A leucine closes the target sequence, and in the starting model it rested against a valine and a tryptophan from an antibody's heavy chain. The target was the UPF0250 protein CMP95_11285 from Gammaproteobacteria, and the binder was an antibody Fv.

Target sequence: MNNRIPLENLKIQFPCEYPIKVIGTTSPKFFMTVMQILLKYDPSLSLAKTSERMSREGKYTSITFQFFAQGEQQLKSMFAELKNCSMVRLVL

Starting design: VH: QVQLVQSGAEVKKPGASVKVSCKAFGYSISLHVIHWVRQAPGQGLEWVGWIQNIIGQTNYAQKFQGRVTMTRDTSISTAYMELSRLRSDDTAVYYCARPSKRYNALVIWGQGTMVTVSS VL: DIQMTQSPSSVSASVGDRVTIACRASESIGNDLNWYQQRPGKAPQLLIYAATNLHSGVPSRFSGSGSGTDFTLTINSLQPEDFATYYCQQADILESTFGGGTKLEIK

A model of the two together, with the target as the first chain:
């Protein structure tokens, strides 16, 4: 039984840490290409803030970035750029 | 006690559409993915798809391509799933669920919405 | 498409028993495997994520093991509230797939 009552309004409080998952077909340049895009929006990103795993016997690579989000427009612009990248299949 | 509250049960005729809502409390859905999972009576769980709420990117199971549309209204922290051209085998409980941000496991589930499709 | 095969489809057991449920993926999924419990008339609840990690609040009598294609959920010392249906899920971010379920019934 969960007796907790939500205390916050329904809006996101920026700035905040927001994990970004980027999924694409495995390739030698996938990580670097995605990282270069993300650095435009969060220059504080580093290798220590990333993790990588593969799925479907290595056919796809998923990278999780600990992204520092400053606002909805920043996120929308970043997601749109990632979605337009030919190596990127999905962004979560 | 649920943190995702879904709209009530629906009874539909074949060929109609249904739109189920899923409202988040205590969280904004803007930074979350919402999954939809259905379960026909006496059957197992079936993944329908997800919506990423920032830009509205969706990913649907192949079985539902062309019949399902997932949308959201972030101003009221509500996700929607619409299923069109309903058939009797679409009769199921439809769940919305939120994954953890760090791992792809569904940690919060709505209470489910029964959709009955009968002639 | 990754298919998930659960076995057995049902099991009868008594309170205090040890129960083991298997889940097999049609191709390697590493540790991207979750387990859920569903009581009749209720939404599923997460038990295990990433093959072996207990979700917050889940009793320690539950454990998960395996990697690659073969995974196991173990319930030690079965309790009355554990009679439910259990589902594995491959957590592939492209398309997720659930196992067919294992119904755990009281003997």
């Amino acid at each position: 039984m969960n007796n907790r009552i939500p205390l916050e309004n329904l809006k996101i409080q920026f700035p905040c840490e927001y994990p970004i998952k980027v999924i694409g077909t495995t390739s030698p340049k996938f990580f670097m290409t995605v990282m270069q895009i993300l650095l435009k929006y969060d220059p504080s990103l580093s290798l220590a803030k990333t993790s990588e795993r593969m799925s479907r016997e290595g056919k796809y690579t998923s990278i999780t970035f600990q992204f520092f989000a400053q606002g909805e427009q920043q996120l929308k612009s970043m997601f749109a750029e990632l979605k337009n990248c030919s190596m990127v299949r999905l962004v979560l | 006690q649920v943190q995702l509250v879904q709209s009530g049960a629906e009874v539909k005729k074949p060929g109609a559409s249904v739109k189920v809502s899923c409202k988040a409390f205590g969280y904004s859905i803007s930074l979350h993915v919402i999954h939809w999972v259905r379960q026909a009576p006496g059957q197992g769980l079936e993944w329908v798809g997800w919506i990423q709420n920032i830009i509205g990117q969706t990913n649907y199971a192949q079985k539902f391509q062309g019949r399902v549309t997932m949308t959201r209204d972030t101003s009221i922290s509500t996700a929607y799933m619409e299923l069109s051209r309903l058939r009797s085998d679409d009769t199921a409980v439809y769940y919305c669920a939120r994954p953890s941000k760090r791992y792809n496991a569904l940690v919060i589930w709505g209470q489910g919405t029964m959709v009955t499709v009968s002639s | 498409d990754i298919q998930m095969t659960q076995s057995p489809s049902s099991v009868s057991a008594s309170v205090g028993d040890r129960v083991t449920i298997a889940c097999r993926a049609s191709e390697s999924i590493g540790n991207d495997l979750n387990w859920y419990q569903q009581r009749p008339g209720k939404a599923p609840q997460l038990l295990i994520y990433a093959a072996t990690n207990l979700h917050s609040g889940v009793p320690s009598r539950f454990s998960g093991s395996g990697s690659g294609t073969d995974f196991t959920l173990t319930i030690n010392s079965l309790q009355p509230e554990d009679f439910a249906t259990y589902y594995c899920q491959q957590a592939d971010i492209l398309e997720s797939t659930f196992g067919g379920g294992t119904k755990l019934e009281i003997k």

Every structure and outcome here was computed from modelled interfaces, and none was measured. Binder residues are marked HC (heavy chain) or LC (light chain), unmarked residues belong to the target, and numbering runs sequentially along each chain. Each candidate was built on, and compared with, the best design so far, called the parent.

The first candidate was HC S28Y, at a CDR-H1 serine with no steady contact with the target. It was computed to bind more weakly, and the serine stayed. The model could not place the variant with confidence, so no particular contact explained the loss.

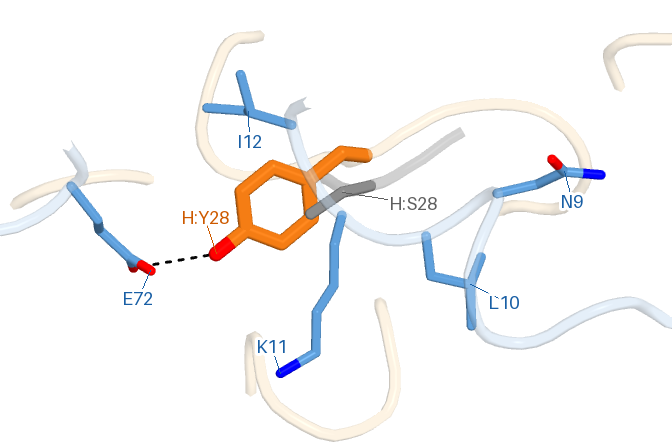
HC S28Y is shown near target Leu10, Lys11, Ile12 and Glu72, with the old side chain in gray, the new one in orange and the target residues in blue. Here and below, any dashes link polar atoms that lie close in one sampled model; the discussion ignores those that don't recur across predictions.

LC D92W replaced a CDR-L3 aspartate that only grazed Ser55 and Arg56. The prediction was that it likely favored complex formation, and it became the parent. The tryptophan lay against Arg53, Met54 and Ser55, and the binder shifted, bringing HC Val2 onto Leu10, HC His32 onto Ile12 and HC Ser100 onto Leu7. The benefit may have owed as much to this new seating as to the broad ring itself.

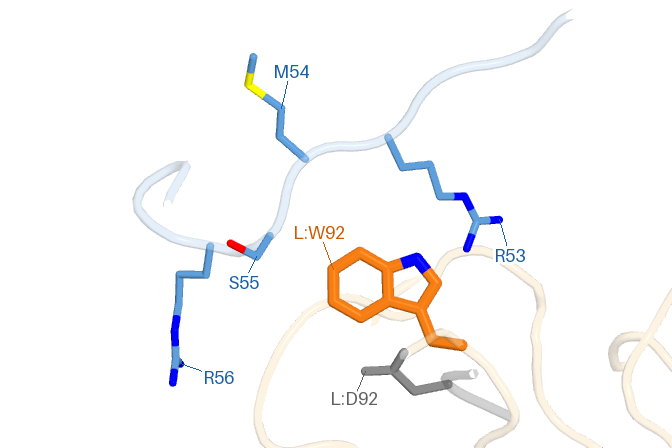
LC D92W is shown with target Arg53, Met54, Ser55 and Arg56, the old binder laid onto the new pose.

Next came HC Q52N + HC Q57M + LC W92D. In CDR-H2, HC Gln52 had rested on Phe79 and Leu92, while HC Gln57 touched Leu90 and hydrogen-bonded to the backbone of Arg89 and Val91. LC Trp92 had covered Arg53 through Ser55. The predicted effect on binding was strongly unfavorable, and the parent stood. No reliable pose emerged, and this candidate alone could not show which change was responsible.

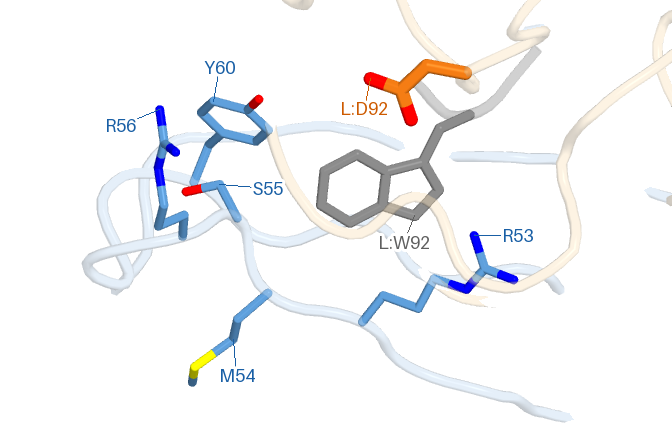
LC W92D is shown with target Arg53 through Arg56 and Tyr60, the variant laid onto the parent's pose.

HC L31H changed a CDR-H1 leucine that nestled against Ile12, Phe14 and Glu72, its backbone hydrogen-bonded to Tyr18. Much weaker binding was computed, so the leucine was retained. The variant's placement was uncertain, but a rigid, polar imidazole was plausibly a poor substitute for leucine beside the greasy side chains of Ile12 and Phe14.

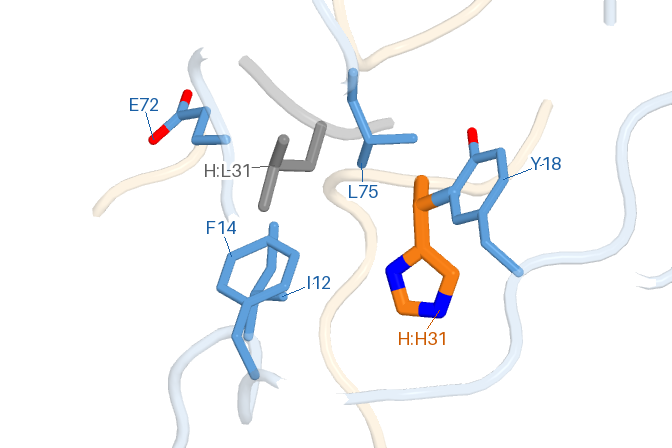
HC L31H is shown among target Ile12, Phe14, Tyr18, Glu72 and Leu75.

LC D32W exchanged the CDR-L1 aspartate that formed a salt bridge with Arg53. By the model's account, it likely disfavored complex formation by a wide margin, and it was dropped. There was no trustworthy pose to inspect. Tryptophan cannot supply the negative charge that paired with the arginine, a probable cause, although its bulk may also have mattered.

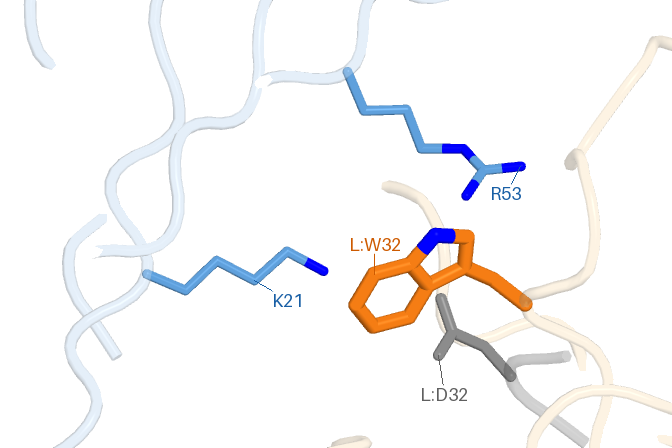
LC D32W is shown with target Lys21 and Arg53.

HC K101L altered a CDR-H3 lysine that lay along Tyr18 and Pro19, hydrogen-bonded to the backbone of Pro19, and used its own backbone to bond with Glu8. The computed verdict on binding was favorable, and this candidate became the parent. Leucine gave up the hydrogen bond to Pro19, kept the other contacts and added packing against Glu8 and Ile12. Elsewhere, LC Asn53 met Ile5. This largely nonpolar patch seemed to gain more from a branched hydrocarbon than from lysine's charged tip.

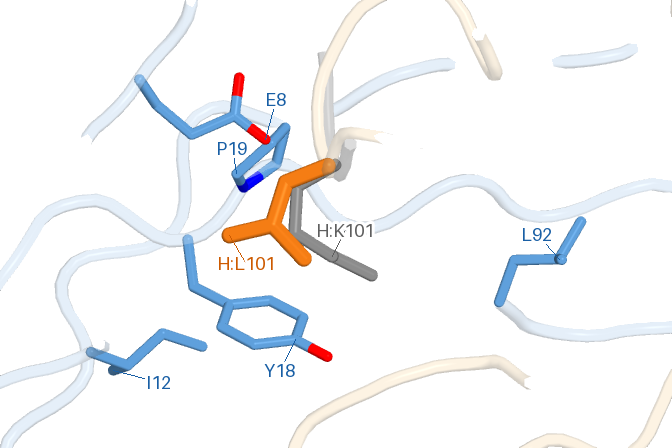
HC K101L is shown with target Glu8, Ile12, Tyr18, Pro19 and Leu92.

HC Q57M was then tried alone, at a glutamine that in this parent touched Leu90 and hydrogen-bonded to the backbone of Val91. Tighter binding was computed, and the change was carried forward. Methionine stretched across Lys83, Leu90 and Val91. LC Leu94 traded Tyr60 for Leu90 and Leu92, and LC Leu54 left Asn2. A long, flexible, nonpolar side chain probably covered this surface well enough to outweigh the lost hydrogen bond.

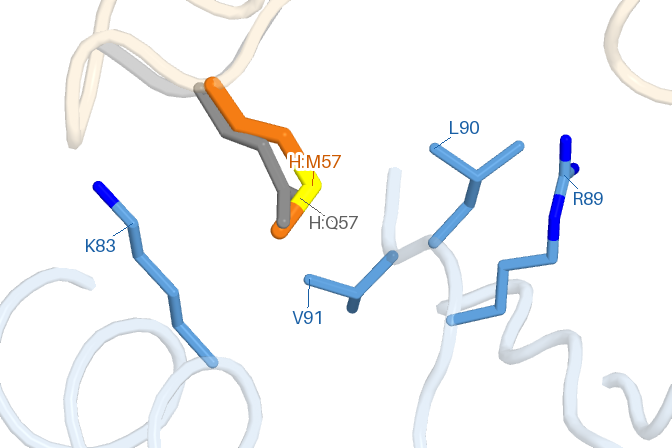
HC Q57M is shown with target Lys83, Arg89, Leu90 and Val91.

LC W92D, also alone, put aspartate back in place of the tryptophan lying on Arg53, Met54 and Ser55. As modelled, it likely left complex formation about the same, and the parent kept its tryptophan. The aspartate formed a salt bridge with Arg56, and the light chain picked up contacts with Asn2 and Asn3, while LC Glu27 lost its packing on Arg56 and LC Leu94 left Leu90 and Leu92. These trades may have cancelled out, suggesting that tryptophan's advantage depended on its surroundings. Suspicion for the earlier triple change thus fell on HC Q52N, though it was not isolated and the parent had since changed.

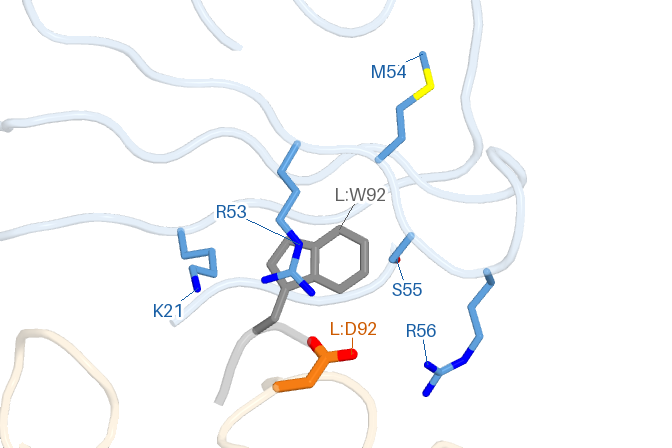
LC W92D is shown with target Lys21 and Arg53 through Arg56.

HC I54L + HC P99L + LC W92D combined that same removal of tryptophan with changes to a CDR-H2 isoleucine seated on Lys76 and Phe79 and a CDR-H3 proline that had no lasting target contact. The predicted effect on binding was unfavorable, and none of the changes was kept. In a shifted pose, HC Leu54 reached Leu75 as well as Lys76 and Phe79, HC Leu99 brushed Leu92, and LC Asp92 again paired with Arg56. The light chain gained some packing, but LC Glu27 came close to the like-charged Glu57, and heavy-chain contacts with Leu10, Lys11 and Ile12 were lost. The shift may explain the cost, which could not be assigned to any one change.

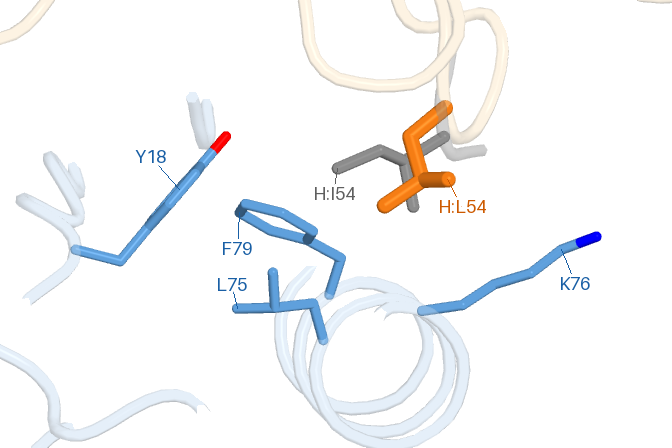
HC I54L is shown with target Tyr18, Leu75, Lys76 and Phe79.

LC G30R placed a long, charged side chain on a CDR-L1 glycine that scarcely reached Arg53. Computed binding was essentially unaltered, and the parent stayed. The new arginine made only the same glancing contact, so the position probably sat too far toward the rim to matter much.

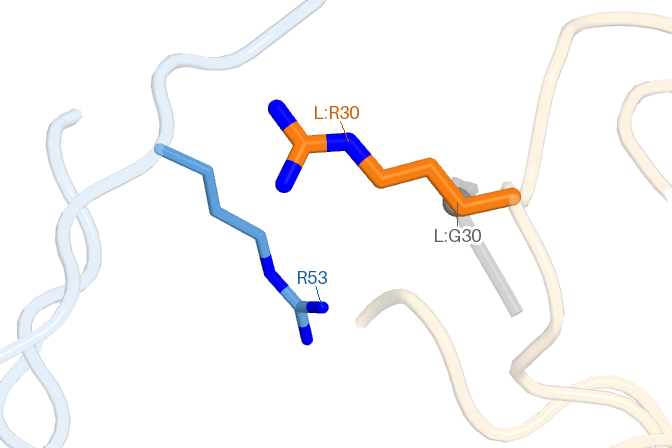
LC G30R is shown with target Arg53.

HC R102N shortened a CDR-H3 arginine that skimmed Leu7, Glu8, Glu17 and Pro19. It was predicted to leave complex formation largely unaffected and was not adopted. Asparagine was just as loosely engaged, near Leu7, Glu8, Pro19 and Gln66. Contacts gained elsewhere with Leu7, Met54 and Arg56 may have balanced those that LC Leu94 lost with Ile23, Leu90 and Leu92.

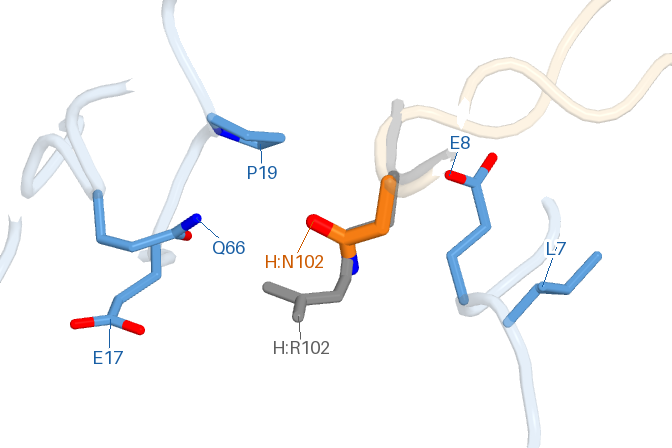
HC R102N is shown with target Leu7, Glu8, Glu17, Pro19 and Gln66.

HC S100N enlarged a CDR-H3 serine tucked against Leu7. Its effect on binding was evaluated, the prediction was unfavorable, and the serine remained. Asparagine lost the Leu7 contact and only brushed Glu8. Hydrogen bonds from the backbones of HC Gly26 to Lys11 and LC Val58 to Arg4 also disappeared. A small side chain here may have let the target's N-terminal loop lie closer to the antibody.

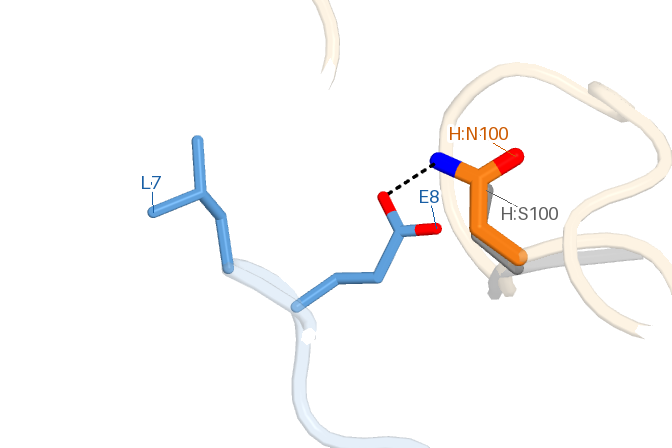
HC S100N is shown with target Leu7 and Glu8.

HC M57A trimmed the methionine spanning Lys83, Leu90 and Val91 to a methyl group. Far weaker binding was computed, and methionine stayed. Alanine made no consistent contact, and LC Leu94 lost touch with Leu92. Taken with the glutamine result, this suggested that the position needed length to reach the target, and did best when that length was nonpolar.

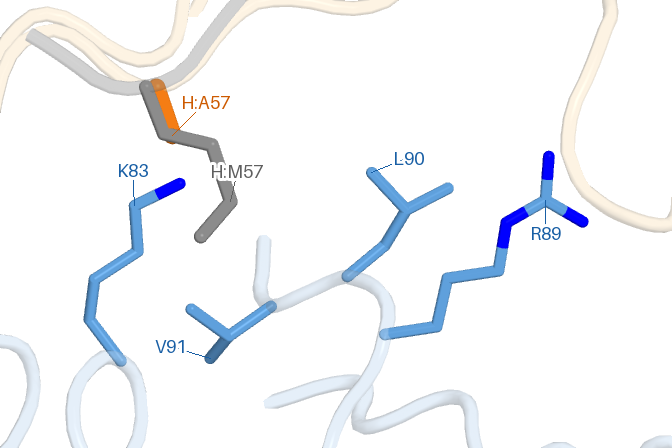
HC M57A is shown with target Lys83, Arg89, Leu90 and Val91.

HC N104R + LC H55Y + LC A91S spanned CDR-H3, CDR-L2 and CDR-L3. HC Asn104 and LC Ala91 had each grazed Lys21, and the backbone of LC His55 had hydrogen-bonded to Arg4. The combination was predicted to favor complex formation strongly, and it became the parent. HC Arg104 lay against Leu92 and hydrogen-bonded to the backbone of both Pro19 and Leu92. LC Tyr55 settled on Leu7, and the backbone of LC Ser91 bonded to Lys21. HC Gln52 gained contact with Phe79, and LC Asp32 and LC Trp92 added contacts with Arg53, while LC Leu94 left Ile23, Leu90 and Leu92. Arginine's reach toward backbone oxygens and tyrosine's cover of a leucine could both have helped, but the gain belonged to the set.

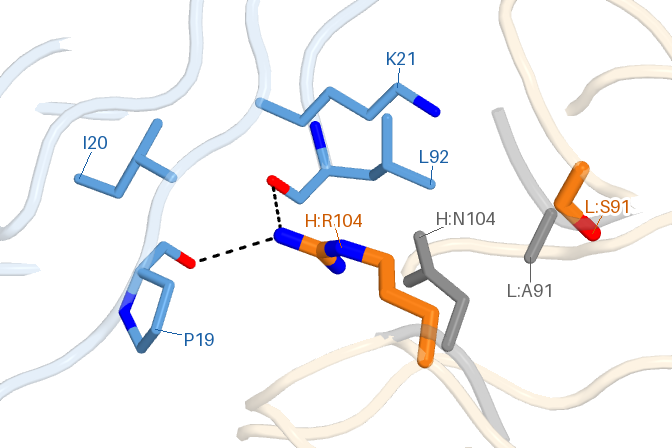
HC N104R + LC A91S are shown with target Pro19, Ile20, Lys21 and Leu92.

HC R104S swapped the arginine bridging Pro19 and Leu92 for serine. The computed call on binding was unfavorable, and the arginine was kept. Serine had no stable hold on the target. Although HC Tyr103 gained Leu7, HC Val2 lost Leu10, HC Gln52 lost Phe79, and LC Ser91 lost its bond to Lys21. This supported a contribution from the arginine itself, probably because a short polar side chain could not span the gap.

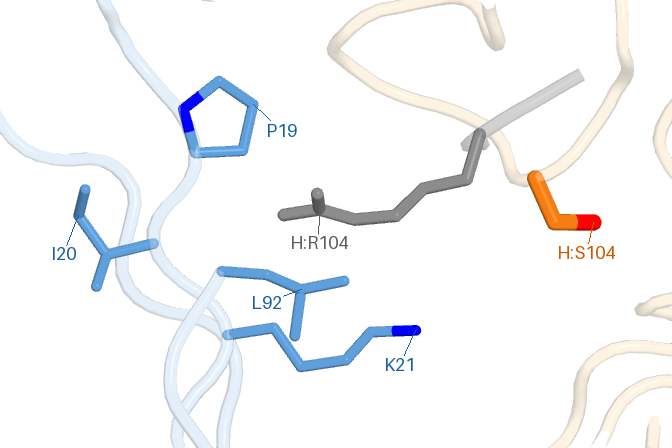
HC R104S is shown with target Pro19, Ile20, Lys21 and Leu92.

The best design in the series carried HC Q57M + HC K101L + HC N104R + LC H55Y + LC A91S + LC D92W. Its predicted binding ranked far above that of the starting design, and its interface was modelled with confidence.

Final design: VH: QVQLVQSGAEVKKPGASVKVSCKAFGYSISLHVIHWVRQAPGQGLEWVGWIQNIIGMTNYAQKFQGRVTMTRDTSISTAYMELSRLRSDDTAVYYCARPSLRYRALVIWGQGTMVTVSS VL: DIQMTQSPSSVSASVGDRVTIACRASESIGNDLNWYQQRPGKAPQLLIYAATNLYSGVPSRFSGSGSGTDFTLTINSLQPEDFATYYCQQSWILESTFGGGTKLEIK

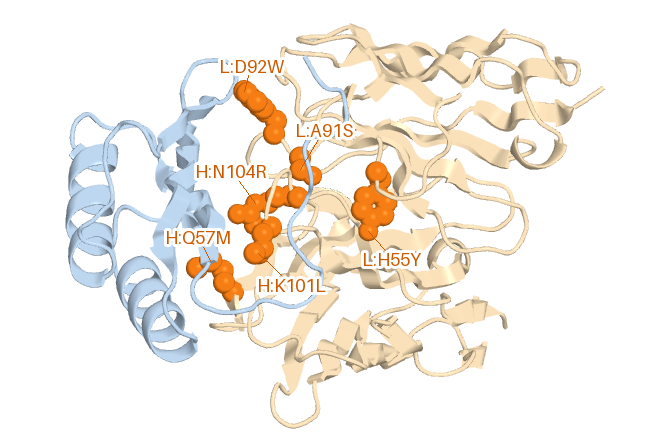
The whole final complex is shown with the target in pale blue, the binder in pale orange and the side chains that differ from the start as orange spheres.

Against this target, the predictions favored nonpolar side chains on two patches. HC Leu31 and HC Leu101 covered the surface around Ile12, Phe14, Tyr18 and Pro19. A long, nonpolar HC Met57 lay across Lys83, Leu90 and Val91, with HC Trp50, HC Gln52, HC Ile54 and HC Ile55 extending that cover to Phe79 and Leu92. Charge was favored where it had a definite partner: LC Asp32 opposite Arg53, and HC Arg104 reaching the backbone of Pro19 and Leu92. Beside Leu7, the small HC Ser100 was preferred to asparagine. LC Tyr55 and LC Ser91 were supported only as part of a group, and LC Trp92 outranked aspartate in one parent but merely matched it in another.

The models tolerated the changes tried at LC Gly30 and HC Arg102. They argued against a polar ring at HC position 31, tyrosine at HC position 28, trading the acid at LC position 32 for a bulky aromatic, and short side chains at HC positions 57 and 104.